A glutamine sits at the middle of the modelled binding site on the RsbT co-antagonist protein RsbR from Acidobacteriaceae. Its amide, able both to donate and to accept hydrogen bonds, projects from a largely helical surface that mixes acidic and nonpolar side chains.

The target sequence is: MAKEAAPARVMESVATILEAEAESTIAEWLERVQVEPRIVGIPMEDAERSAHLPQLFRDLVSRLRYPLPLGTHALVSRAASEHGEIRQRQGYSAAMLVEESRMLQVSIFQTLQNNLNKVDFSLLLVGVMAIADEVDSQLAQAMTRFVAVSSHHPTDAEGLRIGPAAEGRA

The binder is a nanobody, which starts as: QVQLQESGGGLVQAGGSLRLSCAASGSDVSLHNMTWYRQAPGKQREWVATMAKDGGTKYASSVEGRFTLSRDNAKNTVYLQMNSLKPEDTAVYYCNLRKGLQKYWGQGTQVTVSS

Co-folded model of the target and the binder:
């Protein structure tokens, strides 16, 4: 019976590269973020700024090893959602959250470009699409939580808070 | 073994100018982000300006238009030209080189702007 298809081998080689290069990719991302004035204007140690990335990389590697249908399915990521909440508390704007995710995609693809000699090119685009889909899904989950905890947004389940917090009748 | 040495600090009257230098050894400044930070007494270290490894420059809003980065690759040195200095610019200025996760710092150079 069919077991290992060529697409599975391509995804495994990309997954192996990203897993092995996670720390160097995060380091390159930190260098990229360092040139964005709005983000570096919020003082933060490297460990705190990149705290979400180890788990998000593990989720990405898992997505590549155990693929989901592109564009219609996503891993649920508590880490991405928590990251969105943390960034809101740290004073990021929504635009800054998008910017750092955009830079992360560039850093990931630069890692692949630097390791092209280890990739079977026949199905490389499938890996690229899966990476982009997962990174965008993680951003969407982070942004959903970011918006929900915004000081100008969270109204309970009511959506449109009418006045003072009239929990109960007081 | 990466070492950075800042120089060019001093006392200057408001409105004056200084040029800080950051000479590097053990690494090529053209291959890394080079960043200036400053720290006034009792305050957190504050980002001032970055020269990205691709040569692009970015500045904090408080110094943009007054401070200018440049680089001399033959001398392996980055410069911060500081014009129209204000008392608020008084601080120890630190040069930083980022090499992946490793950050290297100089000893700092004092800039004092009198009113």
């Amino acid at each position: 019976m069919a077991k290992e298809a060529a697409p599975a081998r391509v995804m495994e080689s990309v997954a192996t590269i990203l897993e092995a290069e996670a720390e160097s990719t995060i380091a390159e991302w930190l260098e990229r973020v360092q040139v964005e004035p709005r983000i570096v204007g919020i003082p933060m140690e490297d460990a705190e700024r990149s705290a979400h990335l180890p788990q998000l990389f593990r989720d990405l590697v898992s997505r590549l090893r155990y693929p989901l249908p592109l564009g219609t399915h996503a891993l649920v990521s508590r880490a991405a959602s928590e990251h969105g909440e943390i960034r809101q508390r740290q004073g990021y704007s929504a635009a800054m959250l998008v910017e750092e995710s955009r830079m992360l995609q560039v850093s990931i693809f630069q890692t692949l470009q630097n390791n092209l000699n280890k990739v079977d090119f026949s199905l490389l685009l499938v890996g690229v699409m899966a990476i982009a889909d997962e990174v965008d899904s993680q951003l969407a989950q982070a942004m959903t939580r970011f918006v929900a905890v915004s000081s100008h947004h969270p109204t309970d389940a009511e959506g449109l808070r009418i006045g003072p917090a009239a929990e109960g009748r007081a | 073994q990466v070492q950075l040495q800042e120089s060019g600090g001093g006392l200057v009257q408001a409105g004056g100018s200084l040029r800080l230098s950051c000479a590097a050894s053990g690494s090529d400044v053209s291959l890394h982000n080079m960043t200036w930070y400053r720290q006034a007494p009792g305050k957190q270290r504050e980002w001032v300006a970055t020269m990205a490894k691709d040569g692009g420059t970015k500045y904090a809003s408080s110094v943009e238009g007054r401070f200018t980065l440049s680089r001399d690759n033959a001398k392996n040195t980055v410069y911060l030209q500081m014009n129209s200095l204000k008392p608020e610019d008084t601080a120890v200025y630190y040069c930083n080189l980022r090499k992946g996760l490793q950050k290297y710092w100089g000893q700092g150079t004092q800039v004092t702007v009198s009113s």

All structures and effects described here come from computation, and none has been checked by experiment.

In the starting model that glutamine, target Q34, forms hydrogen bonds with binder N33, T35 and R98. Target E31 pairs with binder K53, target D46 with binder R98 and K103, and the framework's W47 lies against target P37 and V40. Every replacement is in the binder, and each mutant is made from and compared with the incumbent, the best design so far.

The first mutant is T35->F + L101->K. T35 in CDR1 bonds to target Q34, while L101 in CDR3 rests on target A27. It ranks far lower, and the model cannot place it reliably. A ring may crowd the glutamine, or a charge may suit the nonpolar patch badly.

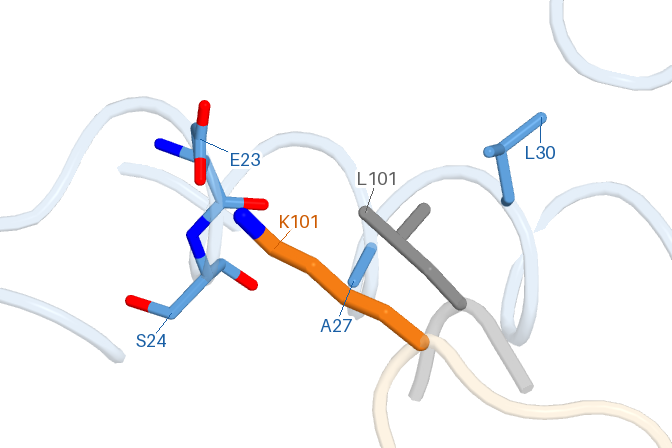
L101->K is overlaid on the earlier pose, with the old side chain gray, the new one orange and target E23, S24, A27 and L30 blue. Throughout, dashed lines are the polar contacts of just the one model drawn; the discussion ignores those that don't recur across predictions.

Y59->S + R98->K alters a CDR2 tyrosine that grazes target P37 and the CDR3 arginine that lies on target E31 while linking Q34 and D46. The pair is predicted to weaken binding greatly, leaving no dependable pose. Lysine keeps the charge but probably cannot reproduce arginine's spread of hydrogen bonds, though the serine may contribute.

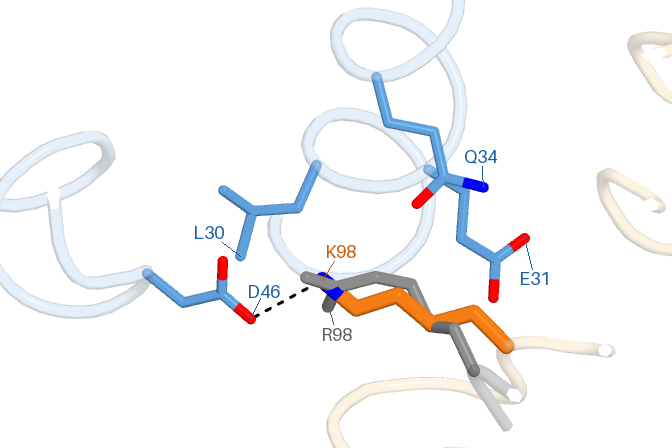
R98->K is shown with target L30, E31, Q34 and D46.

In A52->F + K103->N, the CDR2 alanine only brushes target V35, and the CDR3 lysine forms a salt bridge with target D46. This is a much poorer predicted binder, of uncertain orientation. Excess bulk and a lost charge pair are both plausible causes.

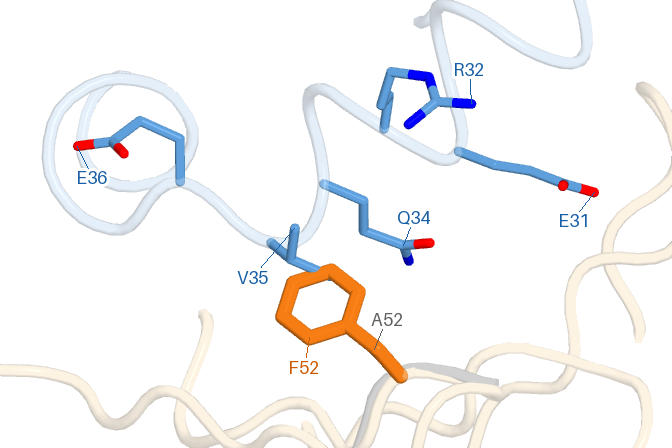
A52->F is overlaid on the earlier pose beside target E31, R32, Q34, V35 and E36.

A52->V + Y59->T changes residues in marginal contact with target V35 and P37, respectively. The mutant is inferior by the score and has no trustworthy pose. Such faint contacts do not explain the loss.

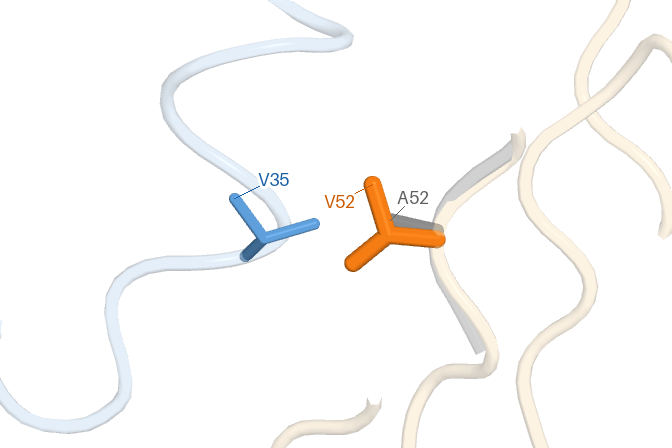
A52->V is overlaid on the earlier pose beside target V35.

R98->I + G100->L replaces the arginine spanning target E31, Q34 and D46, and a CDR3 glycine whose backbone bonds to E31. Together they are predicted to be very harmful, and the placement becomes unreliable. Isoleucine cannot make arginine's polar contacts, and leucine may resist a backbone shape that glycine allows.

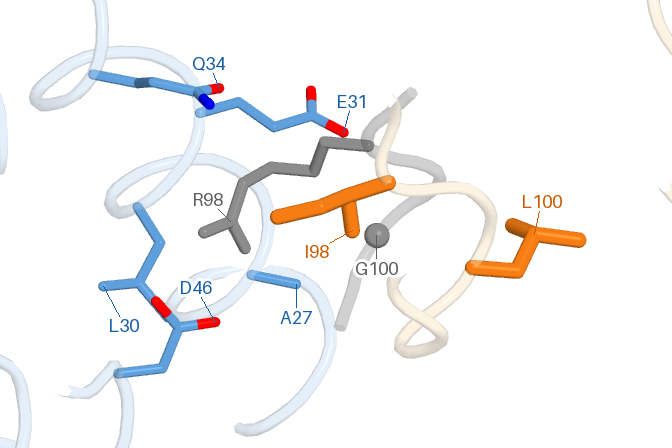
R98->I + G100->L is overlaid on the earlier pose with target A27, L30, E31, Q34 and D46.

K58->Y, still made on the starting design, changes a CDR2 lysine lying across target V35 and P37. It ranks higher and becomes the incumbent. The tyrosine touches V35 alone, while binder R98 gains packing against target Q34. A ring may suit this nonpolar edge, or the benefit may come from a small resettling of the interface.

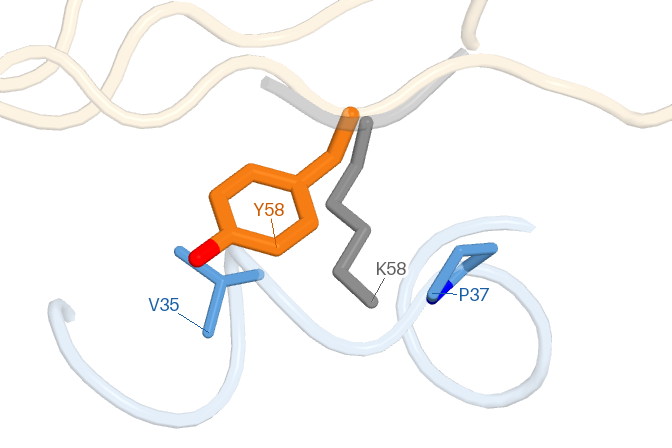
K58->Y is shown with target V35 and P37.

R98->K, now on its own, replaces the arginine that contacts target E31, Q34 and D46. The result is far inferior by the score, with no credible pose. Positive charge is evidently insufficient here. The likely requirement is arginine's reach and its flat guanidinium group, which can serve an amide and a carboxylate at once.

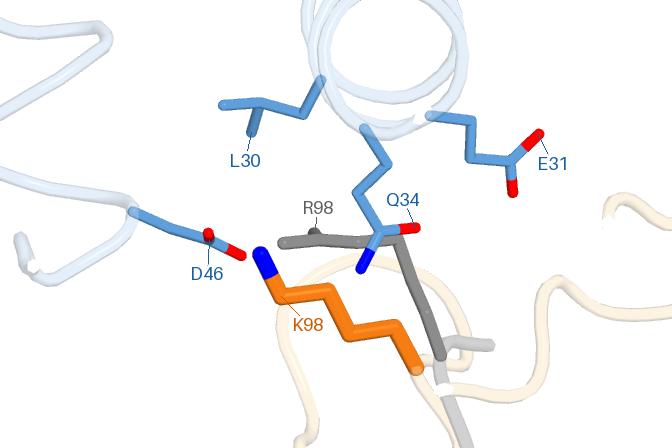
R98->K is overlaid on the earlier pose with target L30, E31, Q34 and D46.

T50->L + L101->F changes a CDR2 threonine that scarcely reaches target Q34 and the leucine on target A27. This better predicted binder takes over as incumbent. L50 now sits against target Q34 and V35, and F101 covers target E23, I26, A27 and L30. Both probably bury more of the helical surface, and their shares of the gain cannot be separated here.

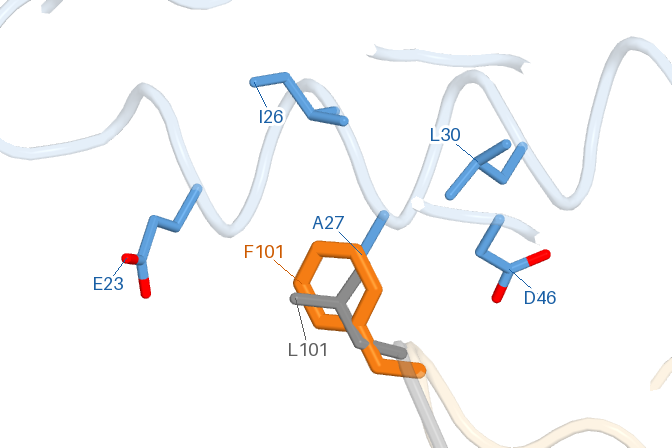
L101->F is shown with target E23, I26, A27, L30 and D46.

N33->K replaces the CDR1 asparagine that bonds to target Q34 and to the backbone of target E31. It is predicted to weaken binding sharply, and no reliable complex emerges. Although the neighbourhood is acidic, a long cation seemingly cannot stand in for a short amide fitted close to the helix.

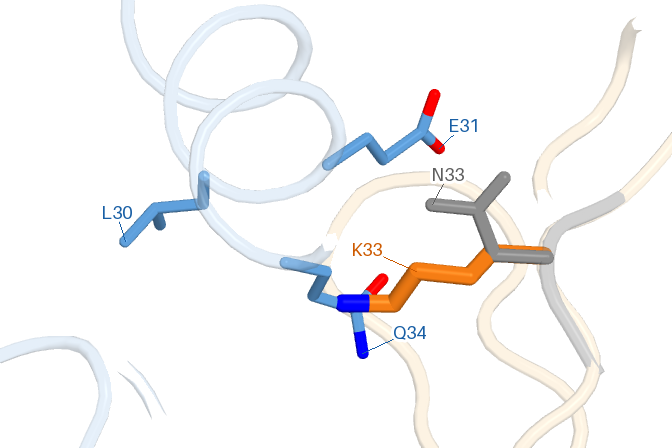
N33->K is overlaid on the earlier pose with target L30, E31 and Q34.

H32->Y + Y58->K changes a CDR1 histidine with no lasting target contact and the tyrosine on target V35. The pair is predicted to be harmless but brings no gain, so the incumbent stays. Y32 finds no stable partner and K58 touches target P37, perhaps trading one modest contact for another.

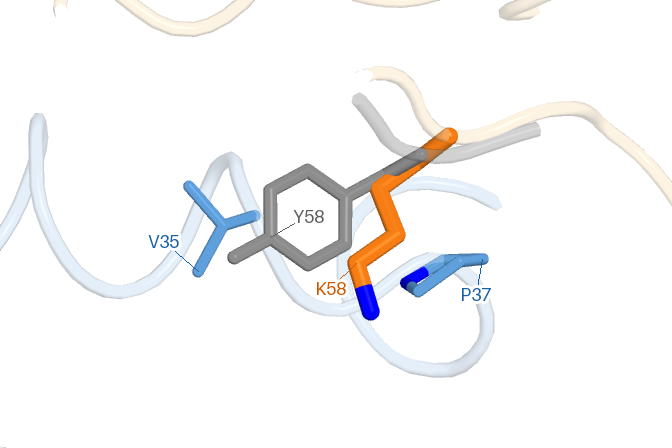
Y58->K is shown with target V35 and P37.

V29->I + Y58->K again takes the tyrosine off target V35, now alongside a different CDR1 residue lacking steady contact. It ranks about level and is not kept. I29 stays unengaged and K58 again meets target P37, suggesting that tyrosine has little advantage in this background.

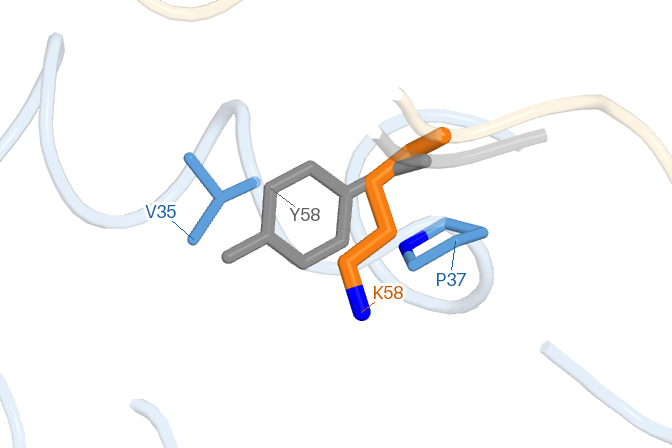
Target V35 and P37 are drawn beside Y58->K.

N33->S + T35->Q alters the asparagine bonded to target E31 and Q34, and a threonine that by now only skims Q34. A much poorer predicted binder results, without a settled pose. Serine may be too short to keep the hydrogen bonds, or glutamine too long for the space beside them.

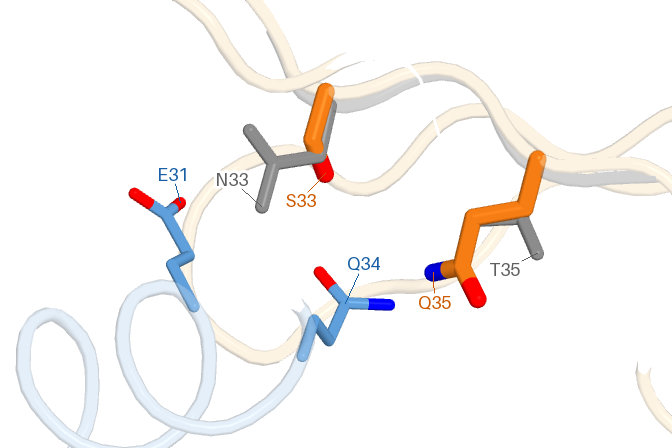
N33->S + T35->Q is overlaid on the earlier pose with target E31 and Q34.

T35->N + Y58->M replaces that same threonine near target Q34 and the tyrosine on target V35. The mutant ranks far lower and cannot be placed with confidence. The old contacts hardly explain so large a fall. Every mutant altering T35 fares badly, hinting at a structural role, but each carries a second replacement.

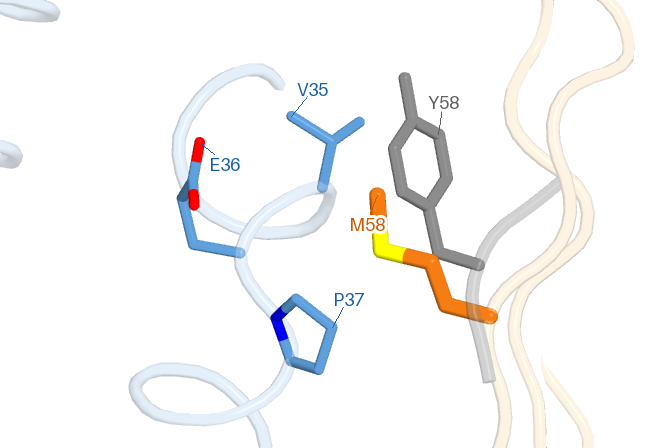
Y58->M is shown with target V35, E36 and P37.

G56->I + Y58->K changes a CDR2 glycine without persistent target contact and, once more, the tyrosine on target V35. It is superior by the score, and both replacements carry forward. K58 now spans target V35 and P37, while I56 makes no steady contact. Because the other pairings with Y58->K change little, the isoleucine may be helping indirectly, perhaps by shaping the loop.

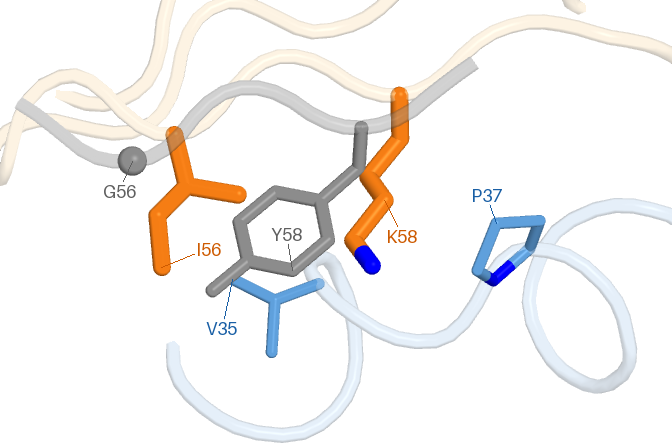
G56->I + Y58->K is shown with target V35 and P37.

K58->Y + F101->L exchanges the lysine on target V35 and P37 and the ring covering target E23, I26, A27 and L30. The combination is predicted to be very harmful. Y58 retains only V35 and L101 only A27, and binder N33 and G100 lose their hydrogen bonds to target E31. The ring may brace the polar centre, although tyrosine could also fit poorly alongside I56.

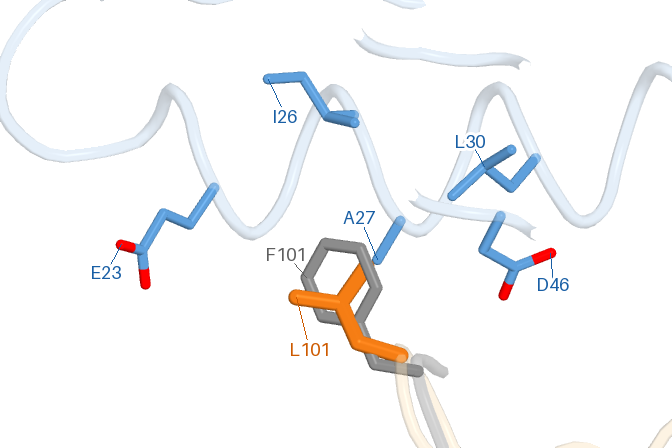
F101->L is shown with target E23, I26, A27, L30 and D46.

N33->Q + F101->D lengthens the amide bonded to target E31 and Q34 and replaces the ring on the patch around target A27. It ranks far below the incumbent, with no dependable pose. The extra methylene may misalign the amide, while aspartate would bring negative charge to a nonpolar patch flanked by acids.

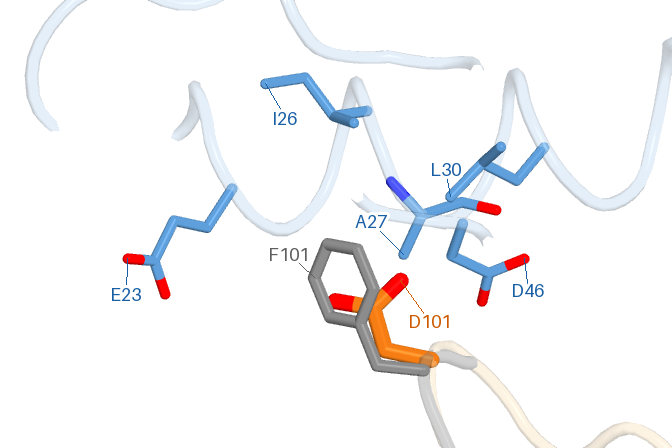
F101->D is overlaid on the earlier pose with target E23, I26, A27, L30 and D46.

Y59->S + R98->T shortens the tyrosine grazing target P37 and the arginine engaging target E31, Q34 and D46. Predicted binding is greatly weakened, and the pose is uncertain. Threonine presumably lacks the reach and charge to link these residues, though the serine's part is unresolved.

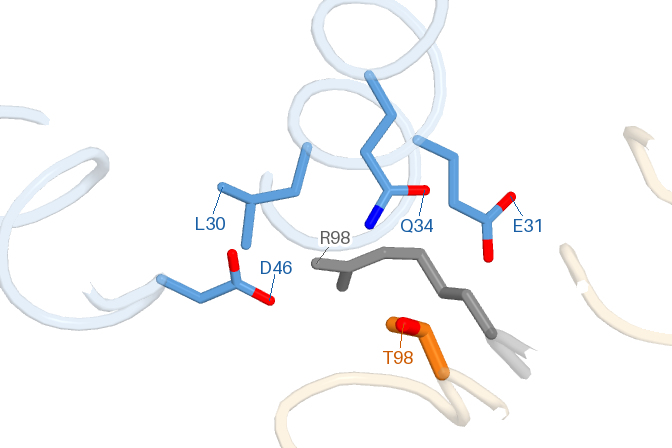
R98->T is shown with target L30, E31, Q34 and D46.

The best design overall is T50->L + G56->I + L101->F, with position 58 back at lysine. It ranks far higher than the start, and its predicted interface is moderately confident.

Its sequence is: QVQLQESGGGLVQAGGSLRLSCAASGSDVSLHNMTWYRQAPGKQREWVALMAKDGITKYASSVEGRFTLSRDNAKNTVYLQMNSLKPEDTAVYYCNLRKGFQKYWGQGTQVTVSS

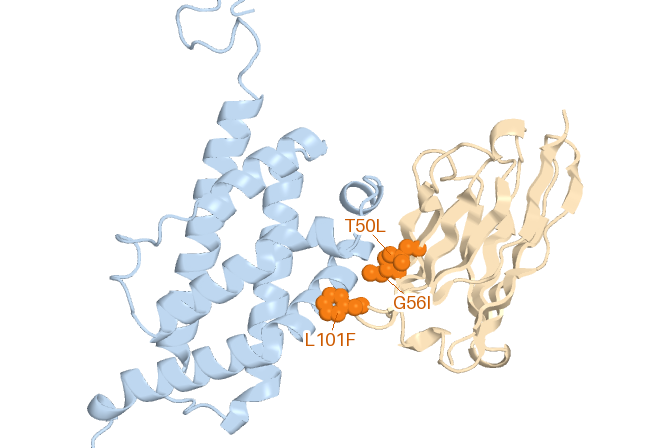
The final complex has the target in pale blue and the binder in pale orange, with side chains that differ from the start as orange spheres.

For this target, the predictions favor a precise polar centre with nonpolar packing on either side. At the centre they want binder N33, a short amide for target Q34 and the E31 backbone, and binder R98, an arginine linking Q34 to D46. Lysine substitutes for neither. The best design also keeps binder K53 and G100 at target E31 and binder K103 at target D46, though none is tested alone.

On the flanks, the favored arrangement has binder F101 across the target helix from E23 to L30, binder L50 against target Q34 and V35, and the unvaried W47 on target P37 and V40. Binder position 58 accepts lysine or tyrosine depending on its surroundings, and I56 may offer indirect support. On the weaker evidence of paired replacements, the predictions discourage charged or smaller residues at 101, added bulk at 52 or 100, and changes to T35 or Y59, however slight their contacts appear.